# Minibinder design against GcrA

The target is the GcrA cell cycle regulator from Nitrobacteraceae.

Target sequence: MLTWTDRLDAKLLKLKKDGLSFAEIAEKMGITRNMALGRFQRISGVVFPSQLERRRMRAAAAKLKKDTQLRKETEIVKKMKAAIAAGTDKGKAMKQAHLAGATYVTIGAVFGISHVRAYQIANGR

Starting binder: SEEEKEEKKEKVKEQILGVIRGDPKYLDYEFVDERIEMMKDLPFSLEELDELYQAALRAIAKAEDPERKEDLEELRDEIVAIWYARVKELEAAQ

The predicted pose of the binder on its target:
């Protein structure tokens, strides 16, 4: 049974600005997480989409990004593999693929290694 | 200041590790998204980002709930994106 005042609104906003989660804010203010979230949205004007809508939006964006990246990188990876088969140093071929636009994630996947390890090999590490 | 950014980096790093561990106070998506956005402007090294990446991988391997696993995979991918942006910054500085 909380009546929101200017003082309580200011406390909510300050705690959010200080980097606390709504769960942490709720604990400090003796309210529920949903009460903190709901009041924050009302006084700030921010509207958070539902978790389902947020997940759907993120999944669609991730799929598009993955599909676009695959198309861009297919020819680059083919050229990289051919260069290695023809005797080019693996690290040099990997660096050239990166400079041509392939990500180290994709380059690493070709060899079953992480993006960090691919970066290290491509840069003589 | 640079000191303030380093302190904020350490705080955000611990919060992201909390998300990876499944700390219930950090699992709201708006909090996670906010922390990821902050990471882009903080002075994380490639090594620190790799540590977070490896922690995410371990959590993904142990995750049994499909929705939790999907959330962790998304976080892993965001960490990799930040790592890559840092690589591009380092390349541009050369």

All structures and binding effects here are computed estimates that only experiments could confirm.

## 1. Y29A/D33W

Both replacements are in binder helix 2. Y29 hydrogen-bonds to the backbone of target P49 and lies against P49, Q51 and R54, while D33 forms a salt bridge with R54. Predicted binding worsens sharply, so the starting binder remains the working design. The mutant cannot be placed reliably on the target, perhaps because it gives up both a ring and an acid around R54.

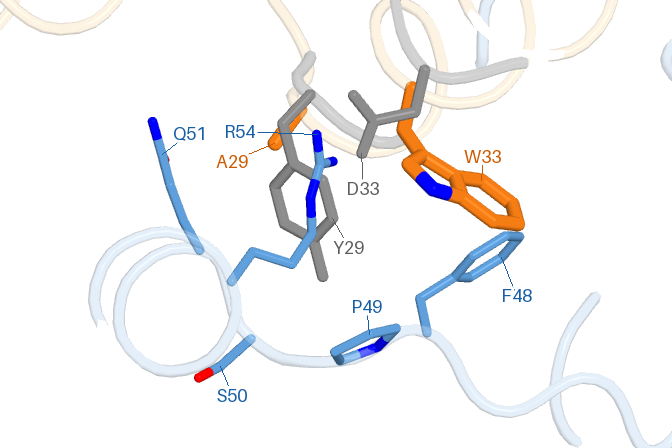
Y29A/D33W near target P49, Q51 and R54, with old side chains gray, new ones orange and target residues blue. These views use one predicted model apiece and draw its polar contacts as dashes; the text counts only contacts that most of the models share.

## 2. E78K/W83L

In binder helix 4, E78 pairs with target R58, and W83 rests among target Y104, H115, V116 and Y119. Relative to the working design, the mutant's modelled interaction is much weaker. No dependable binding pose emerges. Lysine may repel R58, and leucine may be too small to stand in for the indole ring.

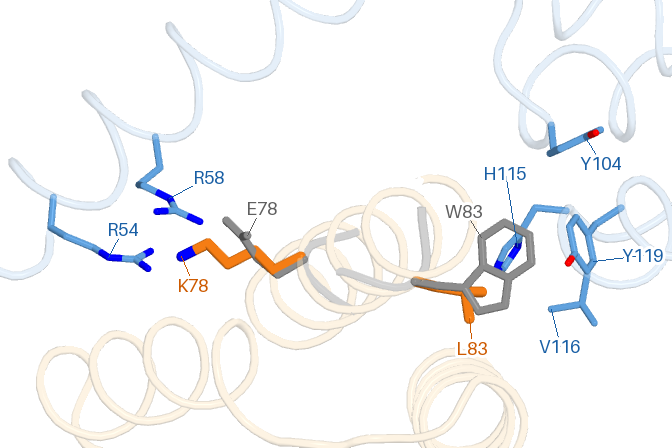
E78K/W83L laid onto the earlier design's pose, with target R58, Y104, H115, V116 and Y119.

## 3. K25I/E78R

Binder loop residue K25 touches target E24 and makes a backbone hydrogen bond to S21; E78 pairs with target R58. The mutant is likely to be strongly detrimental to binding. I25 keeps the lysine's contacts, but R78 brings positive charge close to target R54 and R58, making repulsion the likelier cause. Binder K11 also loses its hydrogen bond to target D18.

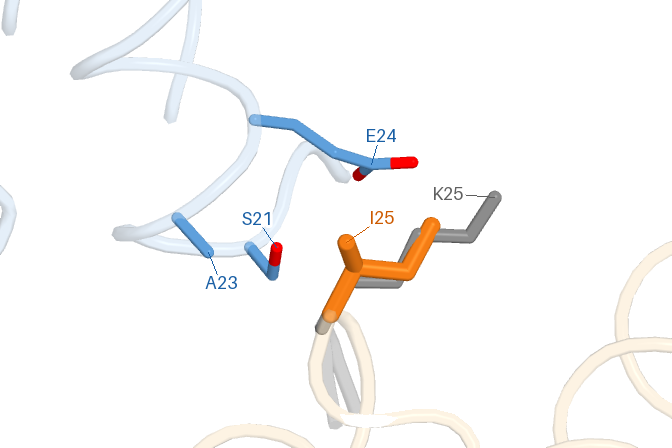
K25I beside target S21, A23 and E24.

## 4. E30R/R35Y

In binder helix 2, E30 pairs with target K16 and touches F22 and F48, while R35 hydrogen-bonds to the backbone of target G19. The prediction classes this mutant as strongly affinity-reducing. Its position on the target is uncertain. An arginine facing K16 could be unfavorable, though the loss of R35 may matter too.

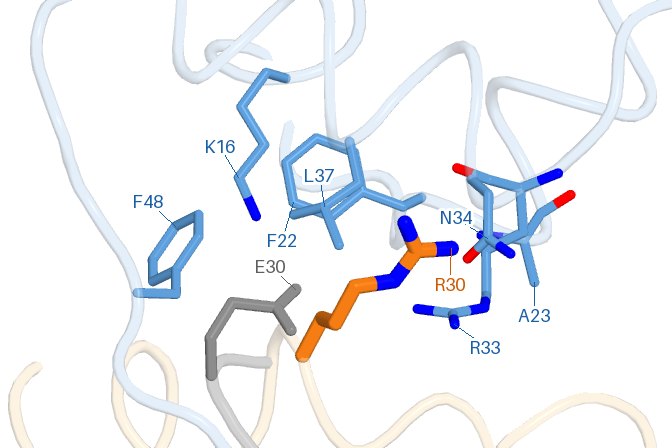
E30R laid onto the earlier design's pose, with target K16, F22, R33 and F48.

## 5. F31N/W83M

F31, in binder helix 2, lies against target L20 and S21; W83 sits in the target patch around Y104 and Y119. F31N/W83M is expected to lower affinity greatly. The mutant has no trustworthy pose. Each replacement removes a large aromatic surface, and either could be responsible.

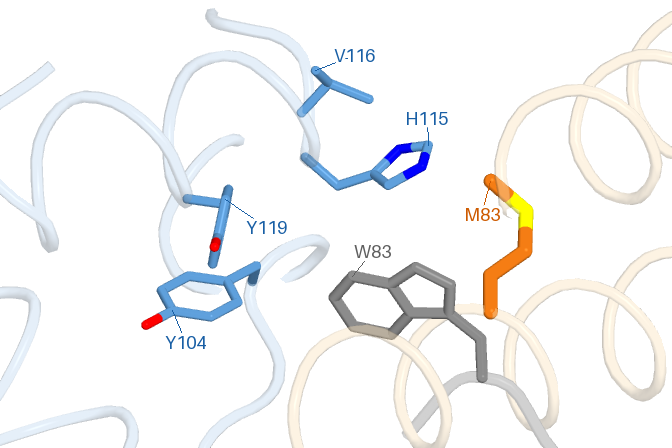
W83M with target Y104, H115, V116 and Y119.

## 6. E78D/A81D

In binder helix 4, E78 pairs with target R58, whereas A81 has no steady target contact. Computed binding improves, and this mutant becomes the working design. D78 keeps the R58 salt bridge and D81 forms a new one with target K65. Binder D33 also reaches R58, although K11 loses its bond to target D18. The added acid probably suits this basic target helix.

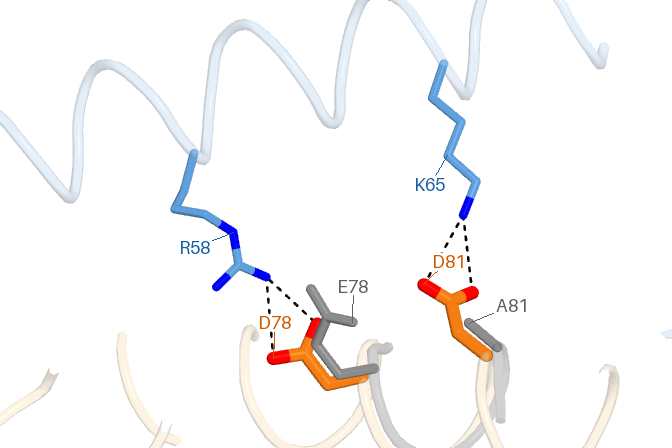
E78D/A81D with target R58 and K65.

## 7. F31D/K62E

Binder F31 contacts target L20 and S21, while K62, in helix 3, makes no lasting contact. The predicted interaction is weaker than the working design's. D31 pairs with target K16 and hydrogen-bonds to the F22 backbone, but no longer touches L20. Binder E30 switches from K16 to target R33, and E62 stays off the target. The new polar contacts may not repay the lost hydrophobic packing.

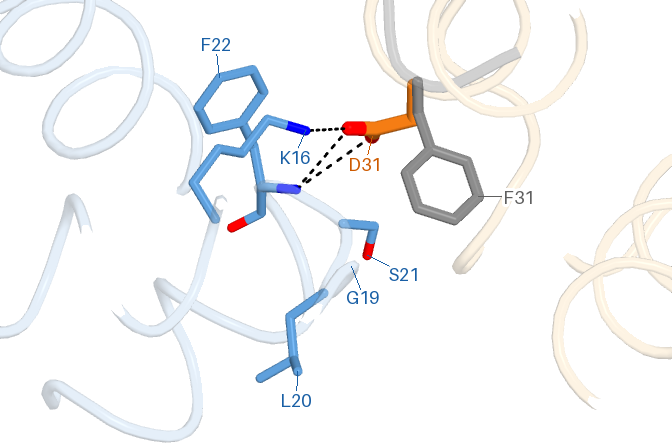
F31D with target K16, L20, S21 and F22.

## 8. E30V/E67T

Binder E30 pairs with target K16, and E67, in helix 4, lies along target R55 in a salt bridge. The mutant is likely detrimental to binding. V30 still touches target F22 and F48, but T67 only grazes R55, and binder Y26, D28 and Y29 each lose contact with a target partner. Removing both salt bridges plausibly loosens the fit.

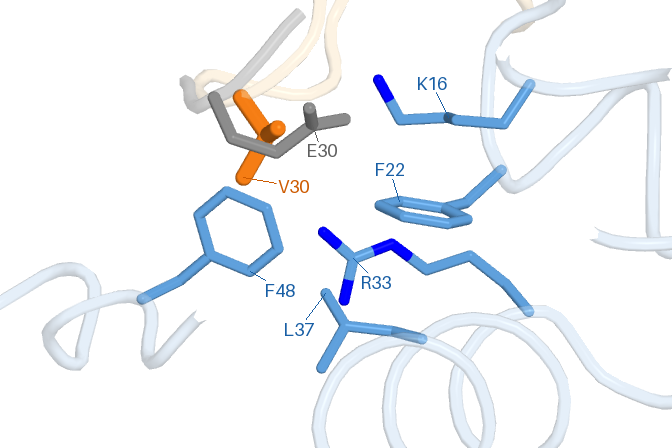
E30V with target K16, F22 and F48.

## 9. D50N/Y84Q

D50, in binder helix 3, touches target V116; Y84, in helix 4, touches target H98 and T103. The mutant is predicted to be affinity-enhancing and becomes the working design. N50 stays against V116, Q84 contacts T103 and V105, and binder V87 now reaches target Y104. A neutral residue beside V116 or a slimmer one at 84 may allow a closer fit.

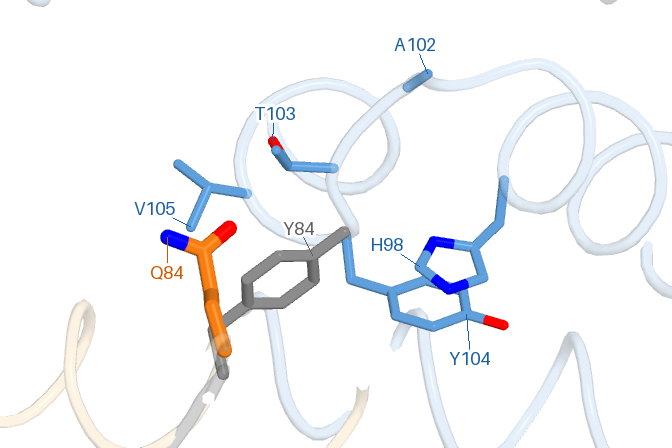
Y84Q with target H98, T103 and V105.

## 10. Y29H/D81S

Binder Y29 bonds to the backbone of target P49 and touches Q51 and R54; D81 pairs with target K65. Y29H/D81S is expected to leave affinity about intact, and the working design stays. H29 keeps Q51 and R54 but loses P49, and S81 hardly reaches K65. Binder D33 lets go of target R58, while a new salt bridge from binder E70 to target R55 may compensate.

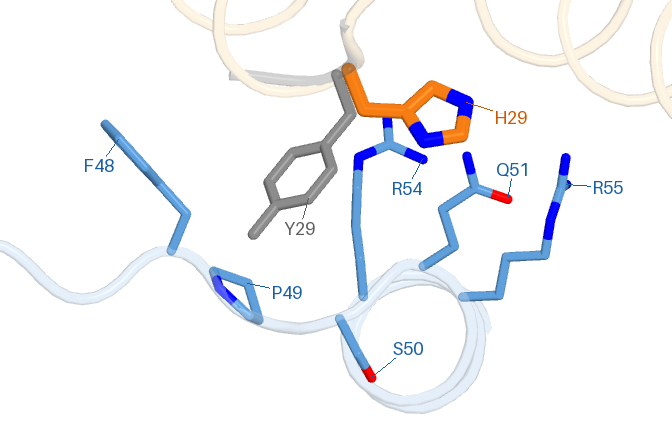
Y29H with target P49, Q51 and R54.

## 11. K25V/D28Q

In the binder loop, K25 contacts target S21 and E24, and D28 pairs with target R33. Predicted binding holds, and the mutant is not carried forward. V25 keeps the backbone bond to S21 and adds contact with target A23. Q28 still touches R33, whose salt bridge passes to binder E30 at the expense of target K16. These exchanges seem to balance.

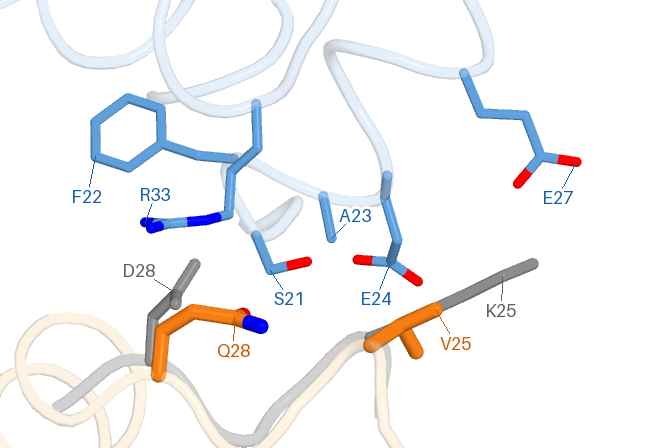
K25V/D28Q with target S21, A23, E24 and R33.

## 12. E30D/F31D

Binder E30 pairs with target K16, and neighboring F31 covers target L20 and S21. The modelled interaction is far weaker than the working design's. D31 takes over K16 and leaves L20, while D30 pairs with target R33. Binder K25 and Y29 lose their hydrogen bonds to target S21 and P49. As in mutant 7, an acid in place of the ring may shift this part of the interface.

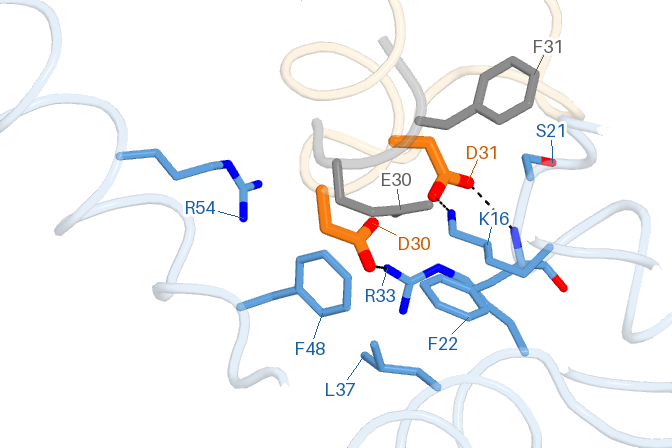
E30D/F31D with target K16, S21, F22, R33 and F48.

## 13. Y53V/Q84E

Y53, in binder helix 3, rests against target H115, and Q84 touches target T103 and V105. The mutant is likely neutral for binding and is not kept. E84 hydrogen-bonds to target H98 and the Y104 backbone, and binder K88 and E91 gain contacts with the helix bearing H98. V53 nearly loses H115, which may cancel those gains.

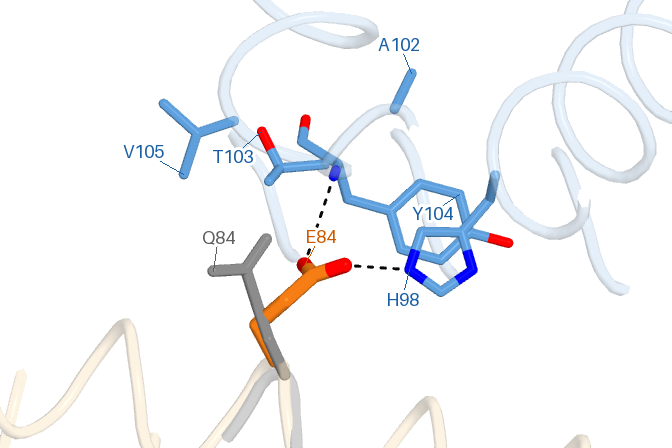
Q84E with target H98, T103, Y104 and V105.

## 14. Q54D/D71Q

Binder Q54, in helix 3, has no steady contact, while D71, in helix 4, pairs with target R55. The computed effect is affinity-neutral, leaving the working design unchanged. Neither new residue engages the target, and binder D33 and W83 lose target R58 and V116, respectively. The D71 salt bridge may be dispensable because binder E67 also serves R55.

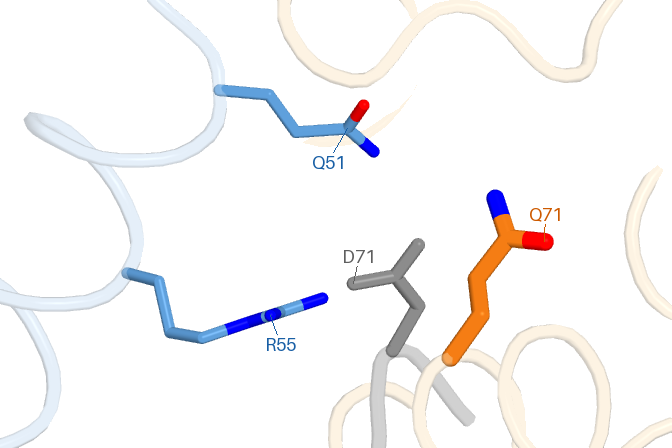
D71Q with target Q51 and R55.

## 15. L27A/Q84E

Binder loop residue L27 makes no steady target contact; Q84 touches target T103 and V105. L27A/Q84E is expected to raise affinity and becomes the working design. E84 again bonds to target H98 and the Y104 backbone, and binder E91 settles against target K95. With Y53 retained, these bonds may now yield a net gain, though A27 could contribute without touching the target.

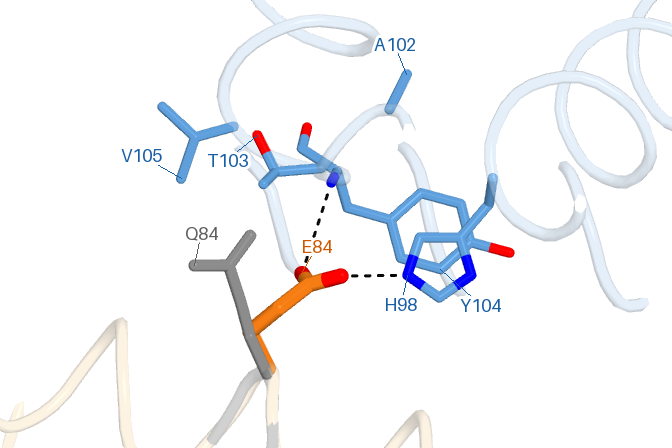
Q84E with target H98, T103, Y104 and V105.

## 16. E30D/K88E

Binder E30 contacts target K16, F22 and F48, and K88, in helix 4, lies against target H98. Predicted binding worsens. D30 keeps the glutamate's contacts, but E88 leaves the target. Binder E84 also loses H98, despite new bonds from E84 to the target V105 backbone and from binder E91 to target K95. Disruption around H98 is the more apparent explanation.

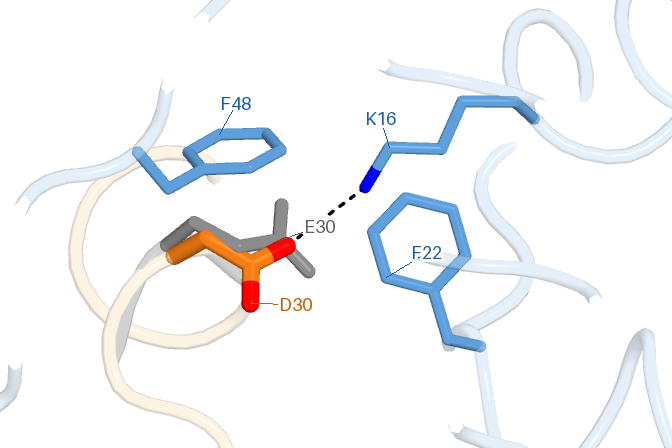
E30D with target K16, F22 and F48.

## 17. R35L/W83Y

Binder R35 now only brushes target G19, while W83 contacts target Y104, H115, V116 and Y119. The computed interaction is much weaker than the working design's. Neither L35 nor Y83 holds a steady contact. Binder E67 loses target R55, and E30 trades target K16 for R33. Losing the tryptophan is the probable cause: even another aromatic residue seems unable to fill its place.

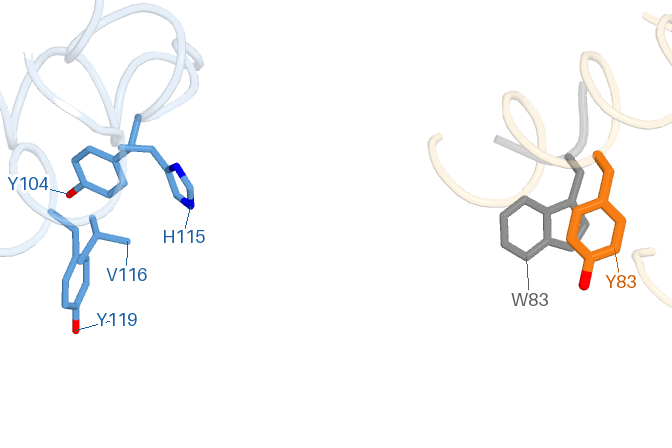
W83Y with target Y104, H115, V116 and Y119.

## 18. E67Y/Q94E

Binder E67 pairs with target R55, and the C-terminal Q94 has only slight contact with target K95. The mutant is likely neutral for binding, so it is not adopted. Y67 lies against target L52 and R55, and E94 pairs with K95. These contacts may offset the lost salt bridge.

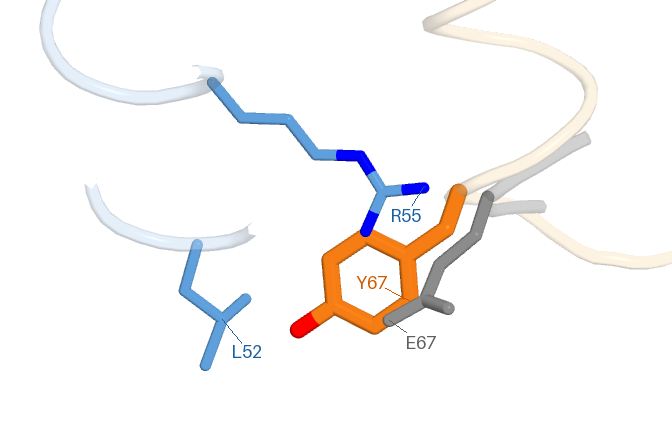
E67Y with target L52 and R55.

## 19. K25L/E30T

Binder K25 contacts target S21 and E24; E30 contacts target K16, F22 and F48. The prediction is affinity-neutral, and the working design stands. L25 keeps the backbone bond to S21 and adds target A23, while T30 retains only F48. The extra packing may compensate, or the E30 salt bridge may simply be expendable.

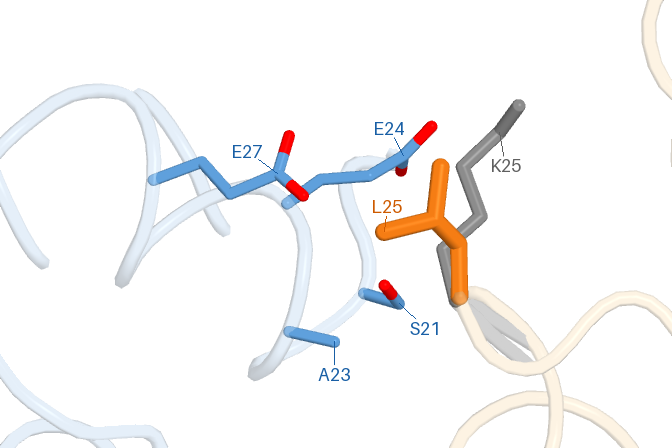
K25L with target S21, A23, E24 and E27.

## Final design

The best design is mutant 15, which differs from the start by L27A/D50N/E78D/A81D/Y84E. Its modelled interface is confident, and its predicted binding is far better than the starting binder's.

Final binder: SEEEKEEKKEKVKEQILGVIRGDPKYADYEFVDERIEMMKDLPFSLEELNELYQAALRAIAKAEDPERKEDLEELRDDIVDIWEARVKELEAAQ

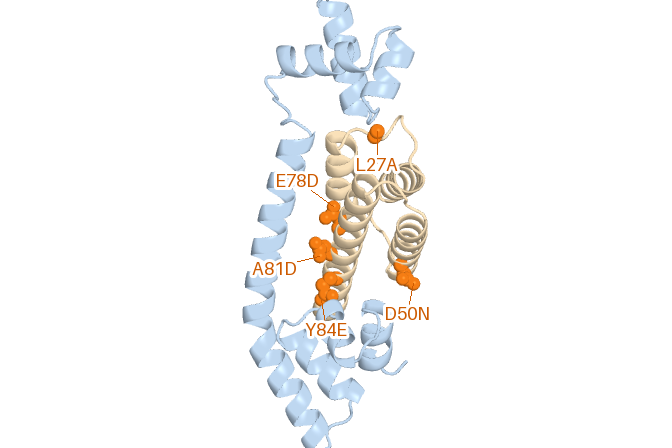
The final complex, with the target pale blue, the binder pale orange and side chains that differ from the start as orange spheres.

## What the predictions favor

Replacements come in pairs, so preferences at single positions are inferences. The predictions favor aromatic anchors: binder W83 among target Y104, H115, V116 and Y119, and binder F31 against target L20 and S21. Every mutant replacing either fares worse. A ring also suits binder position 29, beside target Q51 and R54, and Y53 may help at target H115.

The basic target helix bearing R54, R55, R58 and K65 favors acids, supplied by binder D33, E67, D71, E74, D78 and D81. Some of these salt bridges appear expendable, but positive charge at 78 is best avoided. Around target H98, the predictions favor binder E84 with K88 retained, and neutral N50 fits beside target V116.

Binder position 25 bonds through its backbone and accommodates lysine, valine or leucine. Position 30, near target K16, F22 and F48, does well with glutamate and can tolerate threonine, while arginine is suspect. Overall, the predictions favor adding acids opposite the target's basic residues while keeping the aromatic anchors in place.